# Reshaping a minibinder against the ribonuclease VapC

VapC is a bacterial ribonuclease, from a family best known as the toxins of toxin–antitoxin systems. The site of interest is a largely hydrophobic surface formed by several helices, a strand and nearby loops.

The target sequence: MKAYLDSSSFAKRFVEEAGSDRVERACSQASELGLSVICVPEVMSALNRRKREHTLTAVQYREAKERLLDDVRDAVIVNLTPSVIGSAIRILETSSVRAMDALHVACALEWGADLFASSDDRQLKAAKKVGLKTQRI

The starting binder, 68 residues long: SDSDEDLRLLREIAEYFLEWVDEVDPDDDGDDDARRRLRRAIELVLDSMNPDAIEDLGSALYAFLIAQ

The binder's first helix lies along the target's Pro41, Ile89, Ala99, Met100 and Leu103. Its third helix meets target residues including Val37, Val40, Ile77, Asn79 and Ile85, while a loop reaches the target's Lys65.

All structures and binding effects here come from computation, and none has been measured. Each mutant is made from the best design so far and compared with it, and replacements are kept only when that comparison favors them.

## Trp20Leu/Ile66Val

If Trp20Leu/Ile66Val is introduced, binding is predicted to weaken sharply. The binder's Trp20, in the first helix, rests on the target's Pro41 and hydrogen bonds to its backbone. Leucine keeps the packing but has no side-chain donor for that bond. In the third helix, Ile66 only grazes the target's Arg73, and valine makes no lasting contact. Tryptophan looks like the greater loss, though this pair cannot establish that.

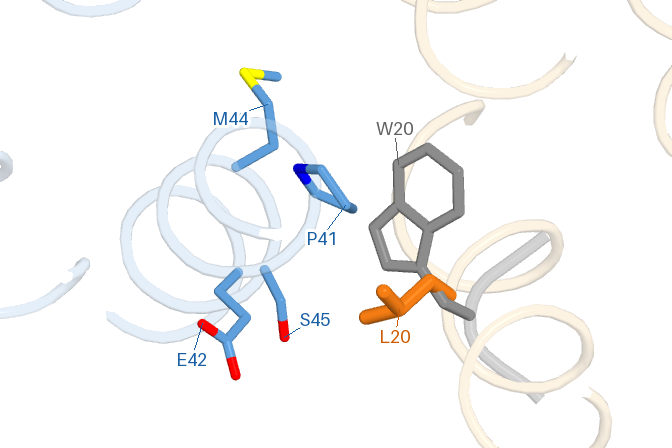
Trp20Leu beside Pro41, Glu42, Met44 and Ser45, with the old side chain in gray, the new one in orange and the target's residues in blue. Here and below, any dashes link polar atoms that lie close in one sampled model; the description keeps to bonds found in a majority of the models.

## Leu65Trp

Leu65Trp appears neutral for predicted binding. Leucine at this third-helix position packs against the target's Val40, and the larger tryptophan also reaches Met44 and Leu69. However, the binder's Leu61 loses its contacts with the target's Val37 and Pro41, so the extra bulk may simply trade one patch of packing for another.

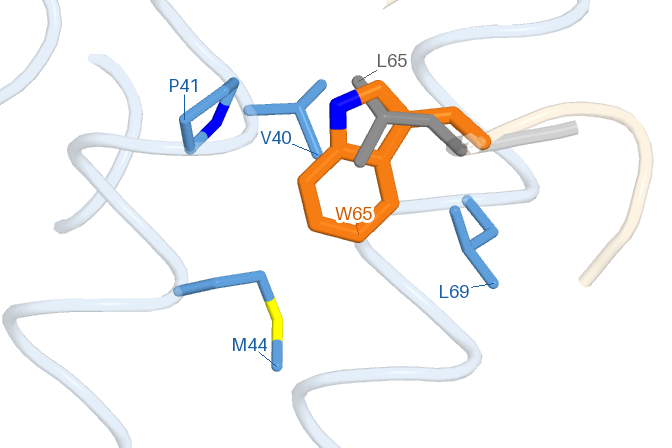
Leu65Trp with the target's Val40, Pro41, Met44 and Leu69.

## Leu10Phe/Pro51Ala

Compared with the starting design, the binder carrying Leu10Phe/Pro51Ala shows a gain in predicted affinity. Neither original residue has a steady hold on the target. Now Phe10, in the first helix, packs against the target's Ile85, and Ala51, in the third, brushes the same residue. The binder's Glu55 also gains contact with the target's Leu80.

Fuller cover of this hydrophobic patch is a plausible explanation, although the credit cannot be divided between the replacements. Both are carried forward.

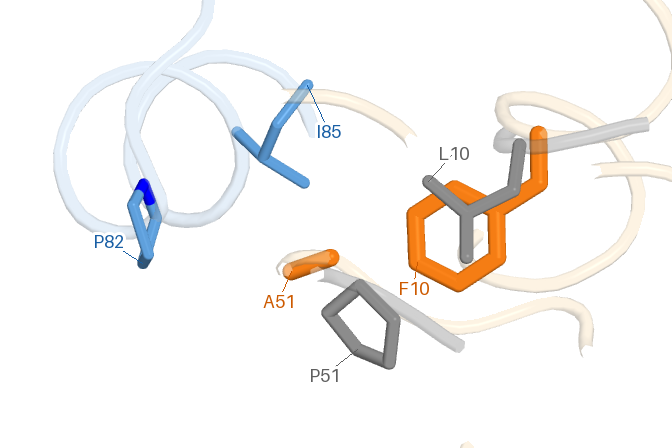
Leu10Phe/Pro51Ala with the target's Pro82 and Ile85.

## Phe17Lys/Leu65Phe

The affinity forecast for Phe17Lys/Leu65Phe is a steep decline. Beforehand, the binder's first-helix Phe17 sits on the target's Ile38 and Pro41, and its Leu65 on Val40. The mutant cannot be placed on the target with confidence, so there are no new contacts to read. Burying a charged lysine against nonpolar residues could be costly, but the phenylalanine arrives with it.

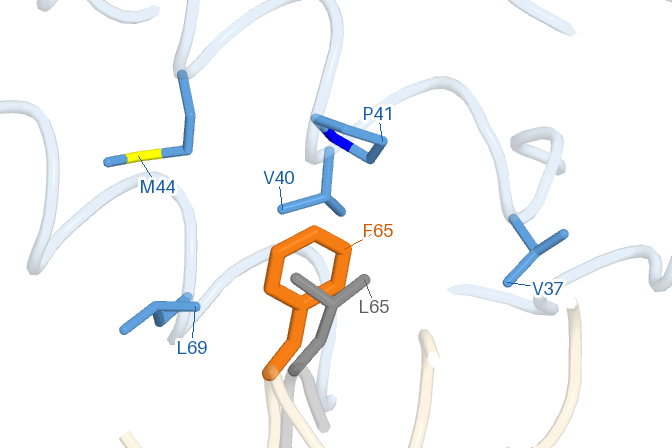
Leu65Phe with the target's Val37, Val40, Pro41, Met44 and Leu69.

## Tyr62His

In the Tyr62His mutant, the modelled interaction with the target is preserved. Tyrosine in the third helix leans on the target's strand residue Ile77, and histidine does the same. A smaller ring seems to be enough here.

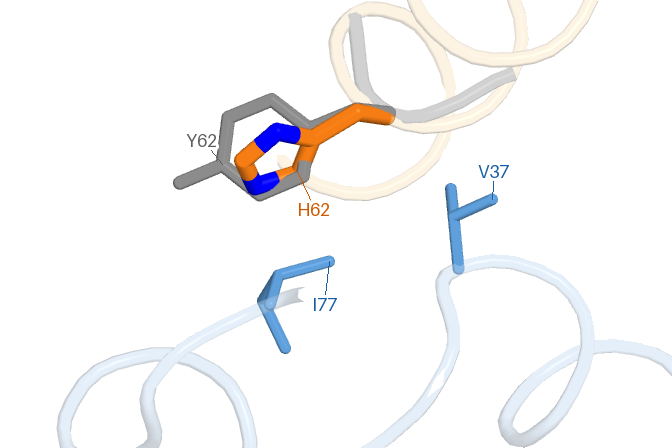
Tyr62His with the target's Val37 and Ile77.

## Phe17His/Leu65Phe

Put simply, Phe17His/Leu65Phe should, by prediction, leave the binder sticking just as before. His17 keeps the packing on the target's Ile38 and Pro41, and Phe65 adds Pro41 to the existing Val40 contact. Meanwhile, the binder's Trp20 loses a contact it had acquired with the target's Met44, and its Leu61 loses Val37.

Since Phe65 is tolerated here, lysine becomes the likelier culprit in Phe17Lys/Leu65Phe. Histidine is polar, but it is flat and can remain uncharged.

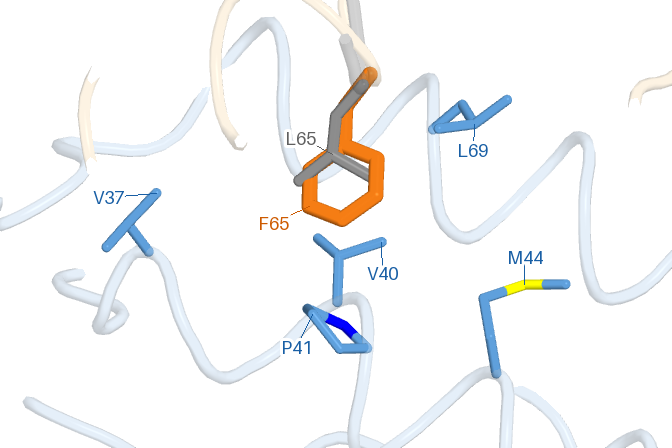
Leu65Phe among the target's Val37, Val40, Pro41, Met44 and Leu69.

## Trp20Ile

With Trp20Ile in the binder, binding is expected to weaken greatly. Isoleucine touches the target's Pro41 and Ser45, but gives up tryptophan's Met44 contact and its hydrogen bond to the Pro41 backbone. Farther away, the binder's Glu55 and Ser59 lose their hydrogen bonds to the target's Asn79.

New bonds from the binder's Tyr16 and Glu23 to the target's Glu42 and Ser45 evidently do not compensate. Tryptophan may help set how the whole binder sits.

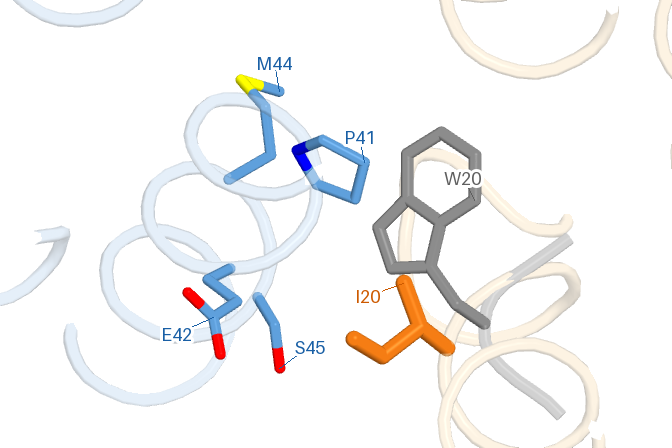
Trp20Ile with the target's Pro41, Glu42, Met44 and Ser45.

## Leu9Val

In the predictions, Leu9Val appears to compromise binding severely. The first-helix leucine nestles against the target's Ile85, Ala99 and Leu103, whereas valine only skims Ile89, Leu92 and Ala99. The binder's Trp20 and Glu55 also lose some packing. Both side chains are hydrophobic, so the likely problem is reach, perhaps compounded by valine's poorer fit in a helix.

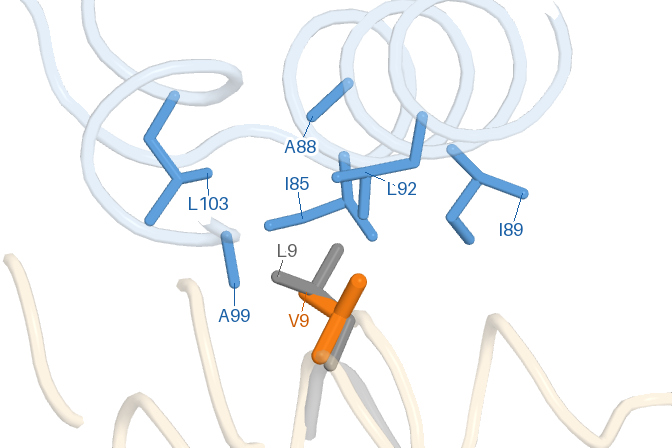
Leu9Val with the target's Ile85, Ala88, Ile89, Leu92, Ala99 and Leu103.

## Tyr16Gln/Glu55Pro

Next to the best design so far, Tyr16Gln/Glu55Pro shows a large loss of predicted affinity. The binder's Tyr16 had packed on the target's Glu42 and Met100. Its Glu55 had lain along the target's Leu80, Thr81 and Pro82, with a backbone hydrogen bond to Asn79.

No reliable arrangement of the complex emerges. Glutamine removes an aromatic surface and proline may distort the third helix, so either could be responsible.

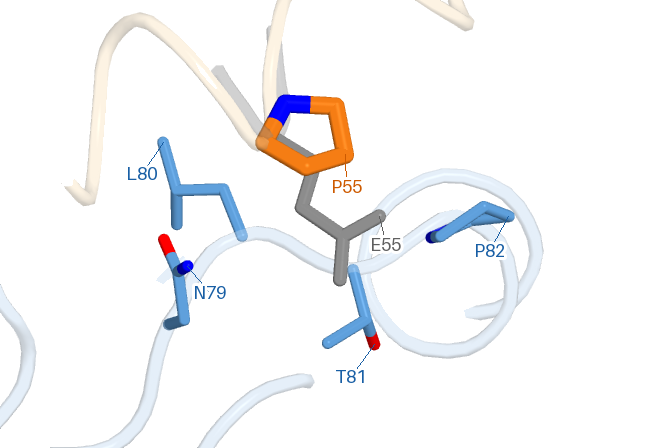
Glu55Pro with the target's Asn79, Leu80, Thr81 and Pro82.

## Val24Thr

The computed verdict on Val24Thr is an improvement in affinity. Valine, in the loop after the first helix, makes only glancing contact with the target's Met44, and threonine has no steady contact at all. The gains come farther along, where the binder's Asp28 forms a backbone hydrogen bond to the target's Lys65 and its Asp29 forms a salt bridge with that lysine.

A more polar residue of similar size may let the acidic loop settle differently, though the contacts do not show how. Thr24 joins Phe10 and Ala51 in the best design so far.

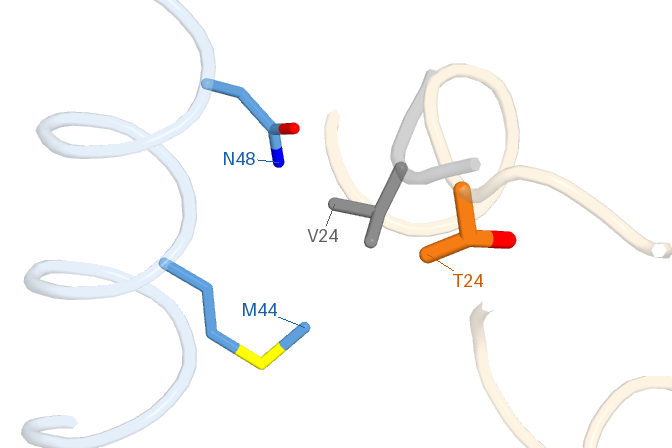
Val24Thr with the target's Met44 and Asn48.

## Glu23Asp/Gly58Ala

In the Glu23Asp/Gly58Ala mutant, the predicted interaction is greatly weakened. The binder's Glu23, late in the first helix, has no steady target contact, while its third-helix Gly58 lies just within reach of the target's Val37 and Asn79. The mutant has no dependable bound structure. Even a methyl group might crowd that close approach, but aspartate is also a poorer helix former than glutamate, and the effects cannot be separated.

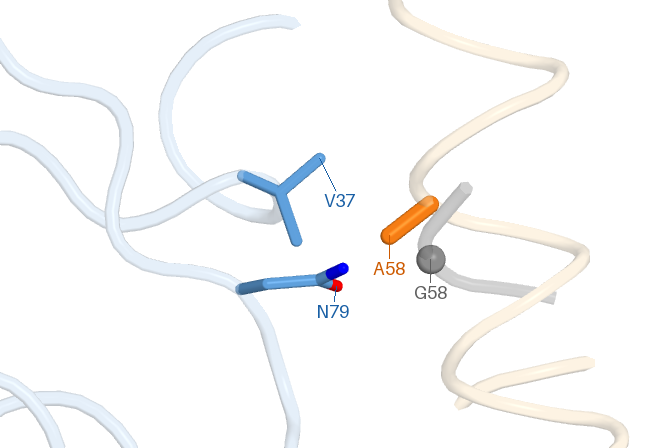
Gly58Ala with the target's Val37 and Asn79.

## Ser59Gln

Ser59Gln is predicted to leave the binder holding on about as tightly as before. Serine in the third helix hydrogen bonds to the target's Asn79, which the longer glutamine merely brushes. The binder's Glu55 also slips off the target's Leu80. This side-chain bond seems dispensable, perhaps because water can readily substitute for it.

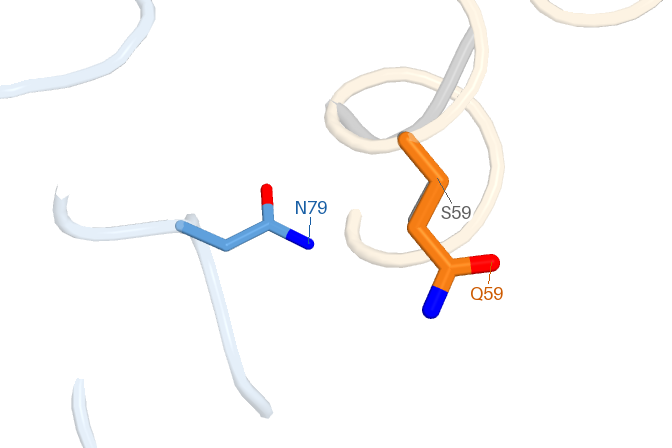
Ser59Gln with the target's Asn79.

## Trp20Leu/Tyr62His

If the binder takes on Trp20Leu/Tyr62His, predicted binding falls steeply. His62 still packs on the target's Ile77. Leu20 keeps its contact with the target's Pro41 but loses the backbone hydrogen bond and Met44, and the binder's Asp28 and Asp29 let go of the target's Lys65. Tyr62His was neutral alone in an earlier background, which points toward position 20.

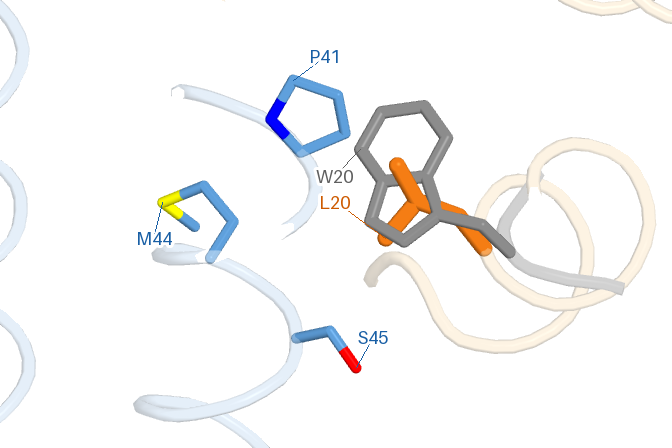
Trp20Leu with the target's Pro41, Met44 and Ser45.

## Trp20Leu

On its own, Trp20Leu appears to do major harm to modelled binding. Leucine again touches only the target's Pro41, without tryptophan's hydrogen bond or its reach to Met44. The binder's Asp29 salt bridge disappears, as does some packing by its Leu9 and Glu55.

The extra bonds to the target's Glu42 and Ser45 seen with isoleucine return, again without a rescue. This replacement is therefore sufficient for a large predicted loss, probably because an aliphatic side chain supplies neither a broad ring nor a hydrogen bond donor.

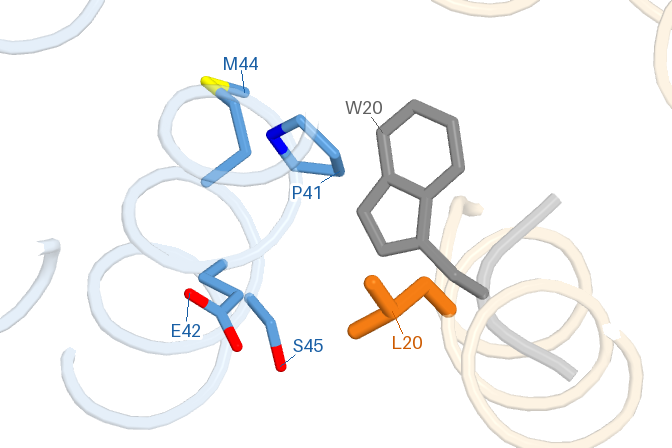
Trp20Leu with the target's Pro41, Glu42, Met44 and Ser45.

## Trp20Leu/Ala67Ser

Relative to the best design so far, Trp20Leu/Ala67Ser shows much lower predicted affinity. Position 67, at the end of the third helix, stays clear of the target as either alanine or serine. Leu20 lacks the bond to the target's Pro41 and the Met44 contact, and the binder's loop releases the target's Lys65. Losing tryptophan could account for the whole result.

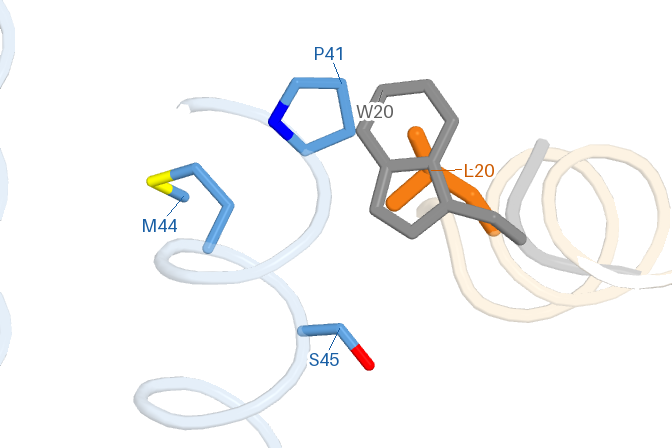
Trp20Leu beside the target's Pro41, Met44 and Ser45.

## Trp20Leu/Ala53Thr

For Trp20Leu/Ala53Thr, the affinity prediction is a marked drop. Neither alanine nor threonine at the binder's third-helix position 53 makes steady contact with the target. Leu20 is again left with only its packing on the target's Pro41, and the loop's links to the target's Lys65 vanish. The binder's Ile13 gains contact with the target's Met100, but the result still resembles Trp20Leu alone.

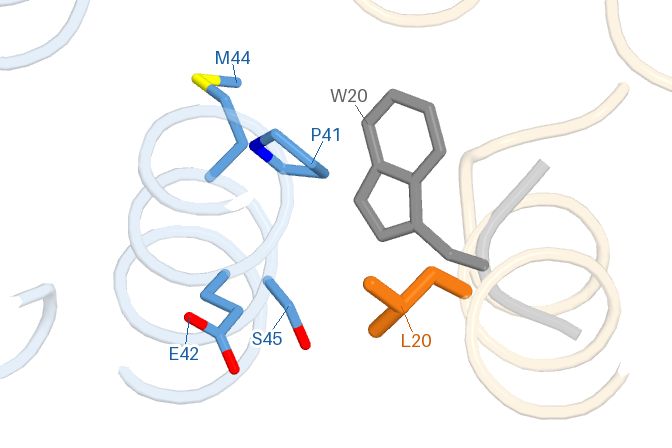
Trp20Leu among the target's Pro41, Glu42, Met44 and Ser45.

## Phe17Met

In the Phe17Met mutant, the computed interaction holds steady. Methionine covers the target's Ile38 and Pro41, just as phenylalanine does. Together with the histidine result, this suggests that the position needs an uncharged side chain of adequate size, whether or not it has a ring.

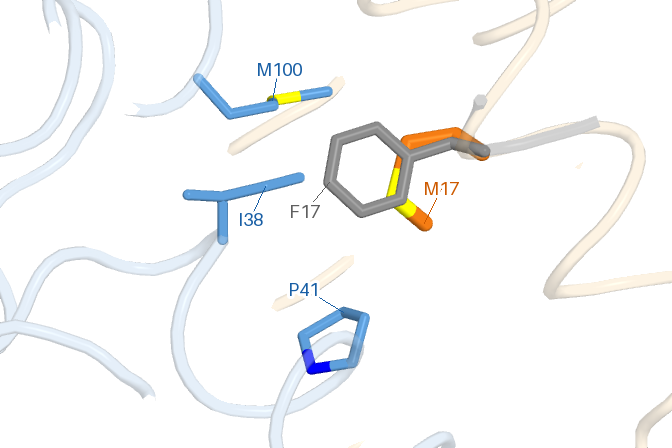
Phe17Met with the target's Ile38, Pro41 and Met100.

## Glu12Leu/Glu55Asp

In short, Glu12Leu/Glu55Asp is predicted to make the binder stick far less tightly. The binder's first-helix Glu12 had rested on the target's Ala99, and its Glu55 along the target's loop from Asn79 to Pro82. The mutant's position on the target is too uncertain to assign contacts.

Aspartate keeps the charge but shortens the side chain and, like proline, suits a helix less well. Both mutants at position 55 carry a second replacement, however, so its importance remains an inference.

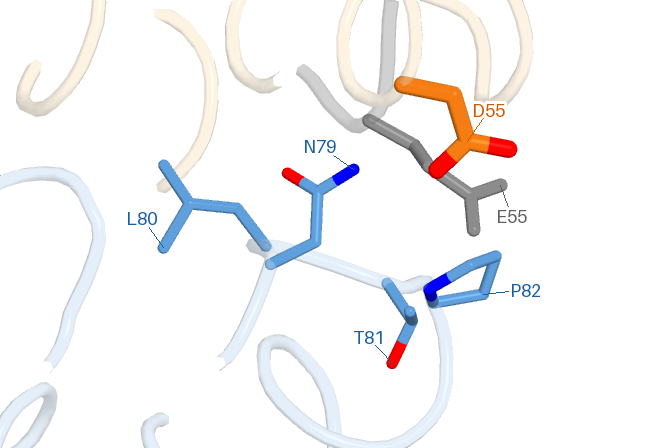
Glu55Asp with the target's Asn79, Leu80, Thr81 and Pro82.

## Ile54Asp

If Ile54Asp is introduced, binding is expected to weaken drastically. The isoleucine, early in the third helix, packs against the target's Leu80 and Ile85. With aspartate there, no trustworthy complex is obtained. The probable cause is that a short, charged side chain loses the hydrophobic packing and would have to shed water to face a nonpolar patch.

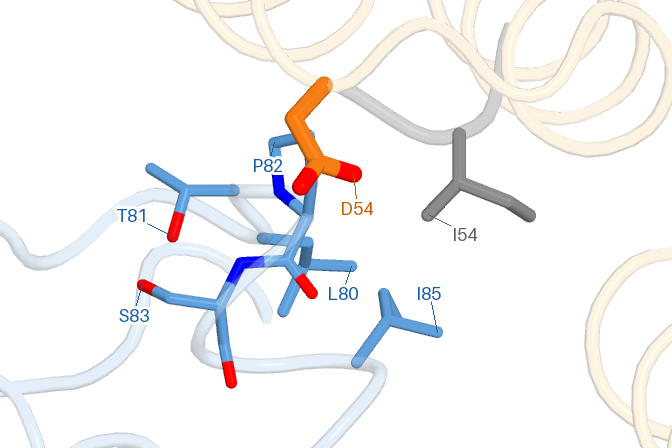
Ile54Asp, laid onto the earlier design's pose, with the target's Leu80, Thr81, Pro82, Ser83 and Ile85.

## The resulting design

The best design overall carries Leu10Phe/Val24Thr/Pro51Ala. Its predicted binding is far better than that of the starting design, and its interface is modelled with confidence.

Its sequence: SDSDEDLRLFREIAEYFLEWVDETDPDDDGDDDARRRLRRAIELVLDSMNADAIEDLGSALYAFLIAQ

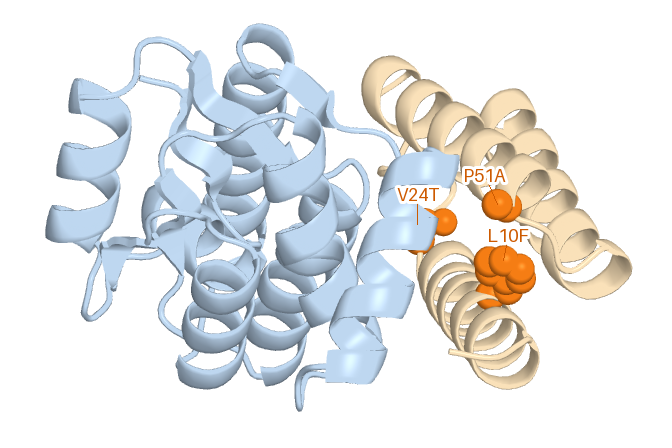
The whole final complex, with the target in pale blue, the binder in pale orange and the side chains that differ from the start as orange spheres.

## What VapC asks of a binder

The predictions favor tryptophan at binder position 20, where it packs on the target's Pro41 and Met44 and hydrogen bonds to the Pro41 backbone. They also favor good hydrophobic cover around the target's Ile85, supplied by the binder's Leu9 and Ile54, with Phe10 and Ala51 as a beneficial pair. In the binder's loop, Thr24 is preferred to valine, possibly because it helps Asp28 and Asp29 engage the target's Lys65.

Other binder positions allow more choice, though none of the alternatives brings a predicted gain. Position 17 accepts phenylalanine or methionine, and histidine when paired with Phe65. Position 65 takes leucine or tryptophan, position 62 tyrosine or histidine, and position 59 serine or glutamine.

The predictions argue against leucine or isoleucine at position 20, a shorter side chain at 9, and aspartate at 54. Lysine at 17 is also suspect. The binder's Glu12, Tyr16, Glu23, Glu55 and Gly58 are safest left alone, although they were changed only in pairs and their individual roles remain uncertain.